# Minibinder interface with a ribonuclease P protein

Target, the ribonuclease P protein component from an unclassified Candidatus Peregrinibacteria: MLKKIHRLTTKEVKRVLGRNRQFATAFFLVKFLVNRQKFSRFSILVSAKLDNRATQRNLIRRRAYEAIRRNWDKLNSTTDAILIAKRQIIGISYAEIEKDILNLFDKLEKETGRKSEISNS

Starting binder, 73 residues: QSFEELVESAKFLLQFMIENDEDLEELAKKFSPEYVRVFERLLTLFRSGELAKMSREEFELFRDFFLEVYDGQ

Folding the sequences together gives this model.
Amino acid sequence: MLKKIHRLTTKEVKRVLGRNRQFATAFFLVKFLVNRQKFSRFSILVSAKLDNRATQRNLIRRRAYEAIRRNWDKLNSTTDAILIAKRQIIGISYAEIEKDILNLFDKLEKETGRKSEISNS
Amino acid sequence: QSFEELVESAKFLLQFMIENDEDLEELAKKFSPEYVRVFERLLTLFRSGELAKMSREEFELFRDFFLEVYDGQ
Repeated sequence: MLKKIHRLTTKEVKRVLGRNRQFATAFFLVKFLVNRQKFSRFSILVSAKLDNRATQRNLIRRRAYEAIRRNWDKLNSTTDAILIAKRQIIGISYAEIEKDILNLFDKLEKETGRKSEISNS
Repeated sequence: QSFEELVESAKFLLQFMIENDEDLEELAKKFSPEYVRVFERLLTLFRSGELAKMSREEFELFRDFFLEVYDGQ
């Protein structure tokens, strides 16, 4: 599970929601800002409309957070980002979520700067 | 945070809620009348190309409503 310091609080999510930087991946709509921390932070939002079962929504969140945690060393940006699950995430495998998270990391890097200027992990 | 940024964010979030097929009647059953009224007003402004008439206070209510609907906790 992703560490609590790497997850956004409600106040931080509200700050990101007021910004106009965004993109989409296959399974997420992403809003973000460049933060002043030493590390990225994330929040995964899953609507009850996607699945009315809390256990299934929590499974989506856990899989997304796990994919982020497992691939932390491939994250070359320092952002606060909210990931809003799209309908297309329903029924897909962990492997497909993980592939999309890696693509999302590449997009965050592209949007916020050059790879060589973010040298640590 | 400029007002133009808030308007652009609101457009993005409203478009997402439209694409996610959010329904005013369903939302009215689950959420406060104040939240549903601001959402309906901002949808009306958005559809007419007048979202710049939104106030900062209306954005804040809409943002809070959006989080109630899409809780990430």

The site combined a target helix carrying Val13, Lys14, Leu17 and Gly18, strands carrying Leu29, Lys31, Leu45 and Ile84, and a basic rim including Lys49 and Arg87. The binder met it mainly through helices 1 and 4. All structures and binding outcomes here were computed, with no measurements behind them.

## The C-terminal loop and helix 4

Y70Q replaced a tyrosine in the binder's C-terminal loop that rested on target Leu45 and Ser47. With glutamine swapped in, predicted binding was much weaker than for the baseline, the best design so far. No reliable pose emerged. A flexible, polar side chain probably could not cover Leu45 as the ring had.

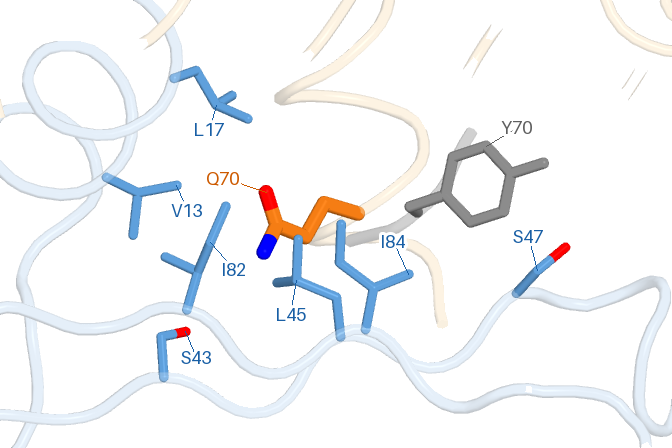
Y70Q laid onto the baseline pose near target Leu45 and Ser47, with the old side chain gray, the new one orange and target residues blue. Only one of the repeated predictions is pictured each time, with dashes for its possible hydrogen bonds; some don't hold up in repeat predictions, and the text doesn't count them.

R63I changed a helix 4 arginine that lay against target Leu17 and Lys14, despite sharing the lysine's charge. The model expected binding to fall sharply and could not place the mutant with confidence. Arginine's long stem may have offered packing that a short, branched side chain could not.

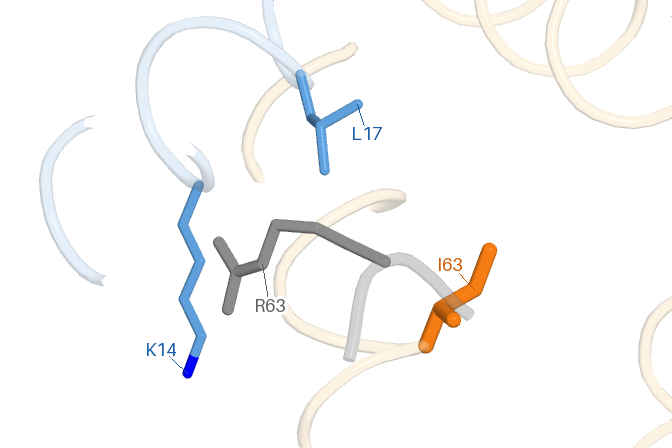
R63I laid onto the baseline pose near target Lys14 and Leu17.

G72F enlarged a binder loop glycine that only grazed target Arg61. With the mutation in place, the binder was predicted to bind about as before. The ring reached target Thr10, Val13 and Leu45. Binder Asp71 gained a salt bridge to target Arg61, and binder Gln73 contacted target Arg61 and Tyr65. Why these additions brought no benefit was unclear, and the mutation was not kept.

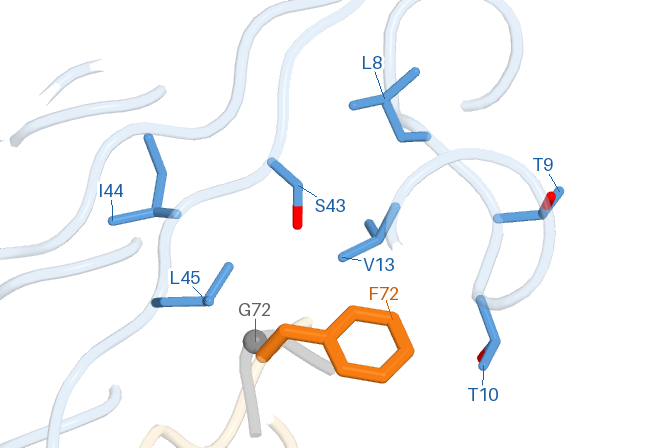
G72F with target Thr10, Val13 and Leu45.

R63E reversed the charge of the binder arginine lying on target Lys14 and Leu17. By the model's reckoning, this mutant was a far weaker binder than the baseline. It had no dependable pose. Glutamate might have paired with the lysine, but arginine's reach seemed to matter more than the nearby like charge.

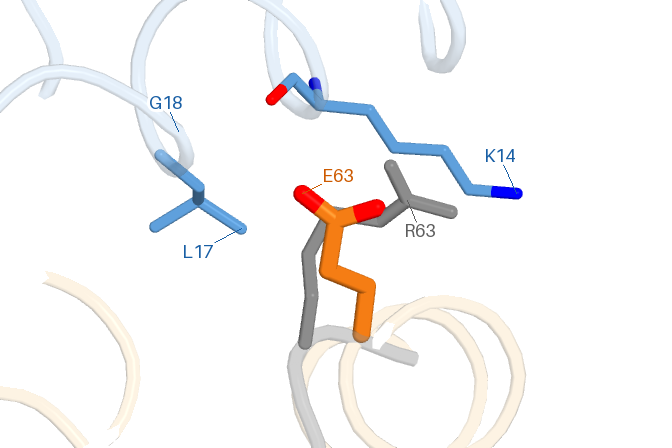
R63E with target Lys14, Leu17 and Gly18.

## Helix 1, its adjoining loop and helix 4

S9G removed a helix 1 side chain that sat against target Gly18 and hydrogen-bonded to target Lys31 and the Leu17 backbone. The mutation was predicted to leave the binder much less able to bind, and its placement was uncertain. Glycine lacks the hydroxyl and may also have loosened the helix.

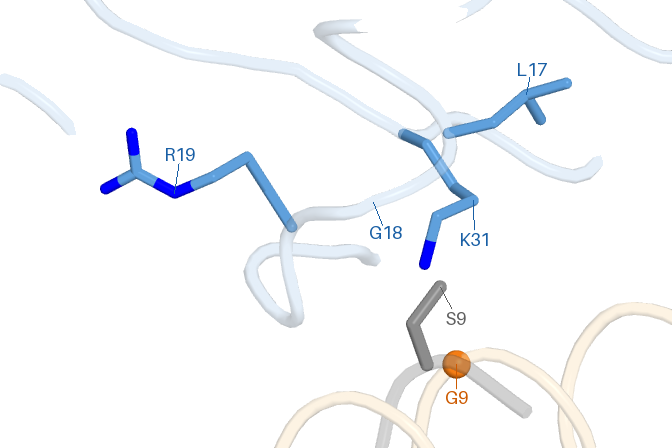
S9G with target Leu17, Gly18 and Lys31.

L67F altered a helix 4 leucine nestled against target Val13, Lys14 and Leu17. The binder with phenylalanine was a weaker predicted hit than the baseline. The ring touched target Thr10, Val13 and Lys14 but no longer Leu17, and binder Leu6 left target Gly18. The extra bulk probably shifted the docked helices.

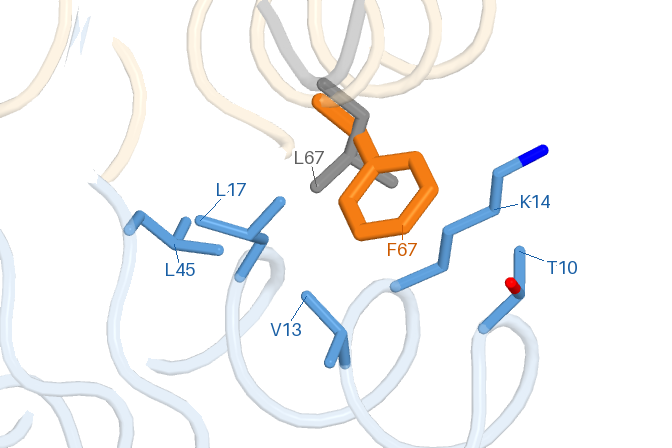
L67F with target Thr10, Val13, Lys14 and Leu17.

S9P put proline in place of the binder serine bonded to target Leu17 and Lys31. The swap gave a weaker binder in the prediction. Proline lay against target Gly18, Arg19 and Asn20 without either hydrogen bond, while binder Gln1 and Leu6 lost target Gly18. Missing bonds and helix strain were both plausible causes.

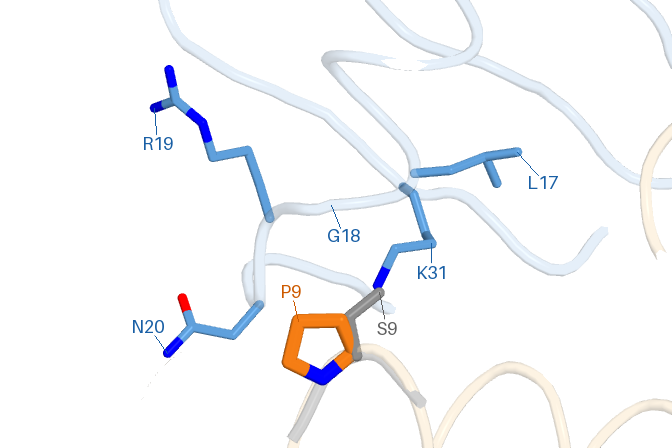
S9P with target Leu17, Gly18, Arg19, Asn20 and Lys31.

E22L changed a glutamate in the loop after binder helix 1, in only faint contact with target Ser47 and Lys49. The model expected a steep fall in binding and found no convincing pose. So little contact hardly explained the loss, though an acidic group may have suited this basic rim.

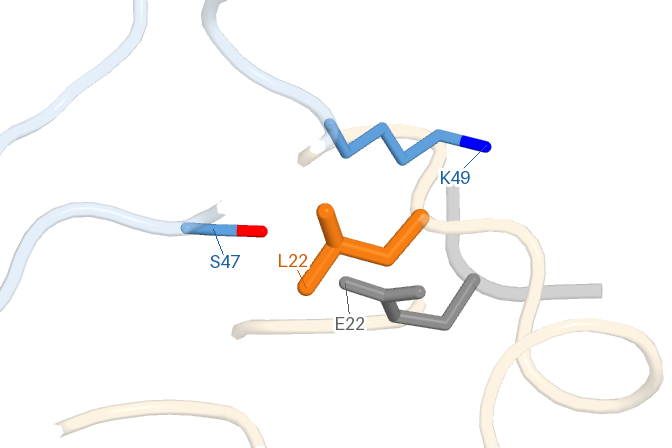
E22L laid onto the baseline pose near target Ser47 and Lys49.

S9T added a methyl group to the binder serine wedged by target Leu17, Gly18 and Lys31. Once threonine was in, the modelled binder held the target more loosely. It bonded to the target Arg19 backbone in place of serine's partners, and binder Leu6 and Phe59 both lost target Gly18. The spot seemed too tight for a branch.

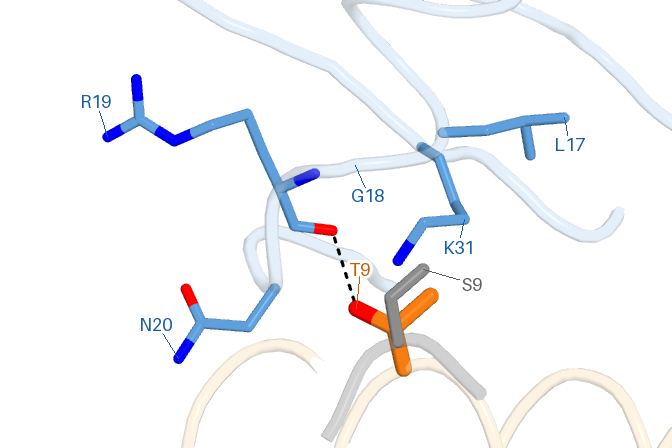
S9T with target Leu17, Gly18, Arg19 and Lys31.

## Helix 2 and the end of helix 1

A28R replaced a helix 2 alanine that had no persistent target contact. By the model's reckoning, the mutant bound more strongly, and it became the baseline. Arginine made no lasting contact either, but hydrogen bonds appeared elsewhere. Binder Asn20 bonded to the target Arg87 backbone, and binder Val69 and Asp71 paired backbone to backbone with target Ala48 and Val46, respectively. The effect was presumably indirect, by a route the contacts did not reveal.

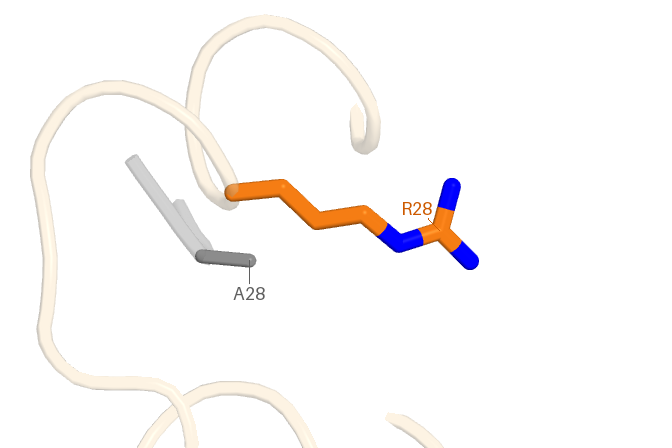
A28R, with no target residue close enough to be drawn.

N20E changed the asparagine at the end of binder helix 1, which was bonded to the target Arg87 backbone. The mutation was predicted to leave the binder better able to bind, and it joined A28R in the baseline. Glutamate kept that bond, added one from its own backbone to Arg87, and lay along target Lys86 and Arg87. Its length and negative charge probably suited this basic patch.

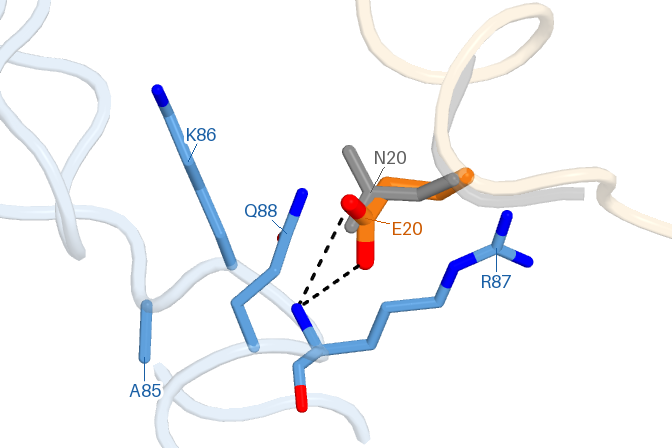
N20E with target Ala85, Lys86, Arg87 and Gln88.

## Helix 4 and the tail

R63L substituted leucine for the binder arginine spanning target Lys14 and Leu17. This binder was a weaker predicted hit than the baseline. Leucine retained Leu17 but lost Lys14, and binder Leu13 came away from target Lys31. Like isoleucine and glutamate, it may have been too short to stand in for arginine.

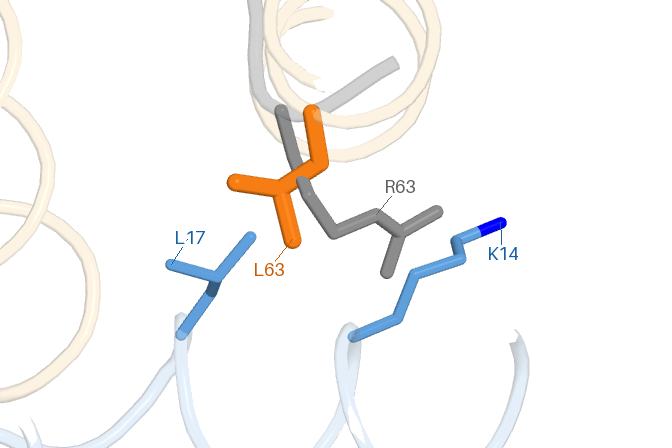
R63L with target Lys14 and Leu17.

V69I lengthened a valine at the end of helix 4 whose backbone bonded to that of target Ala48. With isoleucine swapped in, predicted binding matched the baseline, which was retained. The bond persisted, as might be expected of a contact that did not use the side chain.

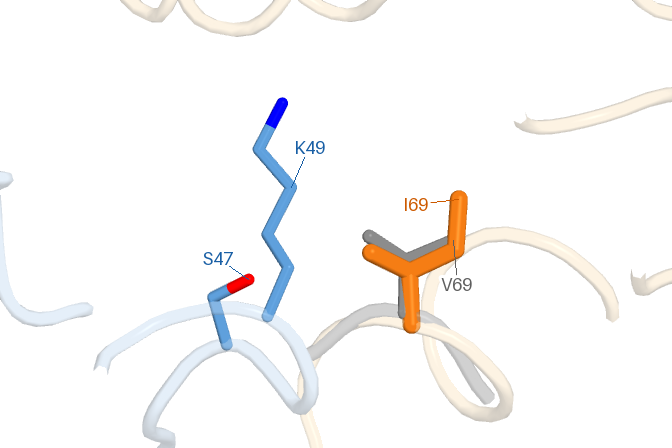
V69I with target Ser47 and Lys49.

D71P replaced a binder loop aspartate whose backbone bonded to target Arg61 and the Val46 backbone. The model expected binding to rise, and the mutation was carried forward. Proline preserved both bonds and added packing against target Ala48. Its ring may also have held the tail in a shape suited to binding.

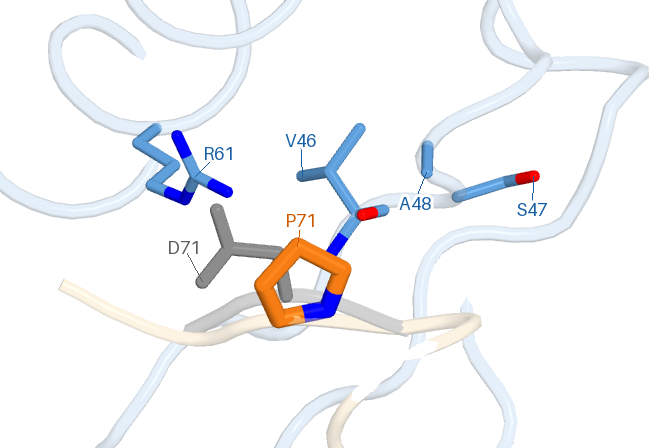
D71P with target Val46, Ser47, Ala48 and Arg61.

## The helices along the target helix and basic rim

E20R reversed the charge of binder Glu20, which by then touched target Lys49, Lys86 and Arg87. With arginine there, the binder was predicted to bind far more loosely, and no trustworthy pose was found. Repulsion from those three basic residues was the likely cause.

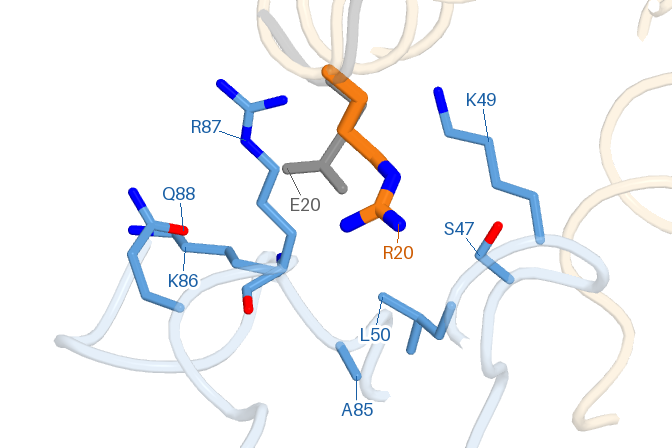
E20R laid onto the baseline pose near target Lys49, Lys86 and Arg87.

S9N enlarged binder Ser9, which in this baseline bonded to target Lys31 and the Leu17 and Arg19 backbones. By the model's reckoning, the mutant was a weaker binder. Asparagine bonded to target Lys31 and the Leu17 and Gly18 backbones, but binder Leu6, Leu13 and Phe16 lost target Gly18, Leu17 and Lys86, respectively. It apparently made its bonds at the expense of helix 1 packing.

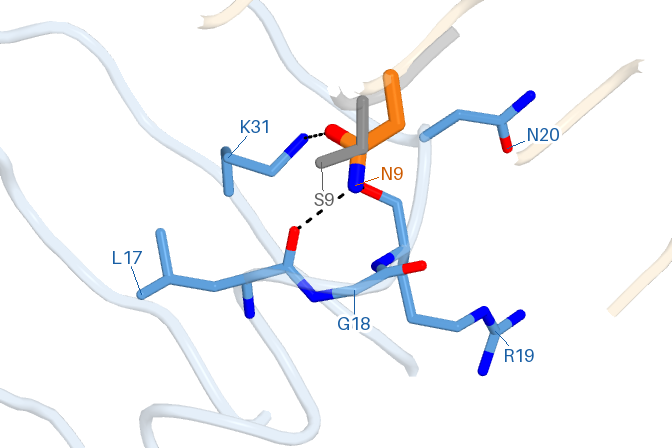
S9N with target Leu17, Gly18, Arg19 and Lys31.

E5D shortened a helix 1 glutamate resting on target Asn20. The mutation was predicted to leave the binder just as able to bind, and it was not kept. Aspartate retained the contact, while binder Gln1 reached target Arg15 and Arg19, and binder Glu8 reached target Asn20. This edge seemed to accept either acid.

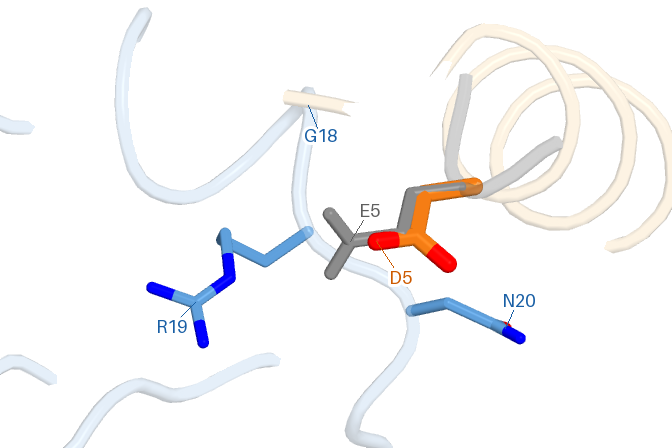
E5D with target Gly18, Arg19 and Asn20.

L67I rebranched the binder leucine then touching target Val13, Lys14, Leu17 and Leu45. The binder with isoleucine was a comparable predicted hit, so the baseline stood. Only the Leu45 contact disappeared. Unlike phenylalanine, isoleucine kept leucine's size and its hold on Leu17, which probably sufficed.

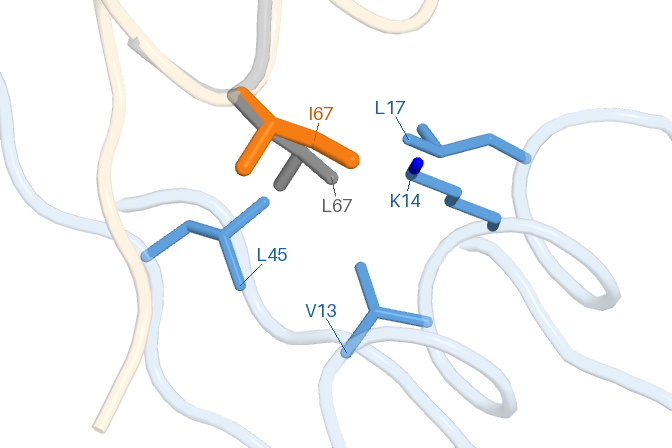
L67I with target Val13, Lys14, Leu17 and Leu45.

S9Q placed a longer amide where binder Ser9 bonded to target Leu17, Arg19 and Lys31. The swap gave a much weaker binder in the prediction. Glutamine kept the Arg19 and Lys31 bonds and spread over target Gly18 to Asn20, but lost the Leu17 bond. Binder Leu6 and Phe16 also lost target Gly18 and Lys86, respectively, again suggesting crowding.

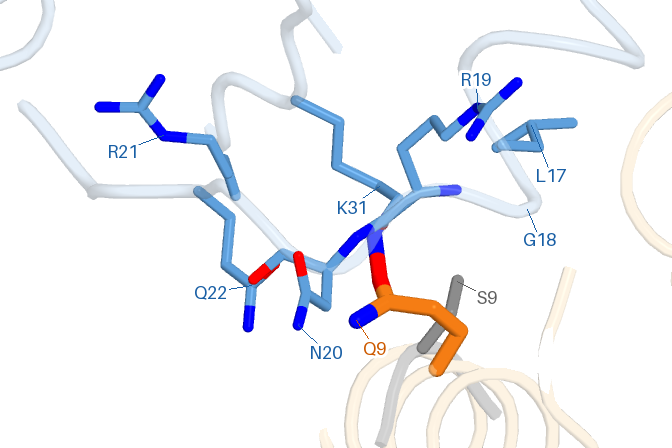
S9Q with target Leu17, Gly18, Arg19, Asn20 and Lys31.

## The whole interface

The best design carried A28R, N20E and D71P. It had a confidently modelled interface and was predicted to bind far better than the starting binder.

Final binder: QSFEELVESAKFLLQFMIEEDEDLEELRKKFSPEYVRVFERLLTLFRSGELAKMSREEFELFRDFFLEVYPGQ

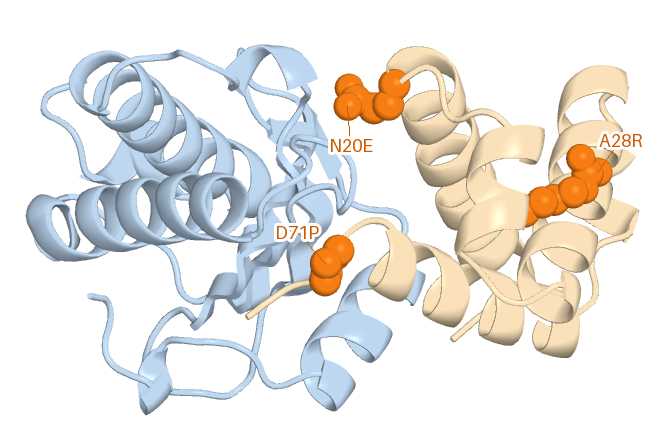
The final complex, with the target pale blue, the binder pale orange and side chains that differ from the start as orange spheres.

The predictions favored a hydrophobic center over target Leu17 and Ile84, supplied by binder Leu13, Phe16 and Phe66 (none of them mutated) and a medium aliphatic residue at position 67. They also favored binder Ser9 for close hydrogen bonding, Arg63 for its reach across target Lys14 and Leu17, and the Tyr70 ring. The basic rim suited glutamates at binder positions 20 and 22. The tail did best with backbone bonds to target Val46 and Ala48 and proline at 71, while binder Arg28 seemed to help from a distance.

Binder positions 5, 69 and 72 tolerated the mutations tried. The predictions argued against replacing Ser9, shortening Arg63, or placing a positive charge at 20, leucine at 22, an aromatic ring at 67 or glutamine at 70.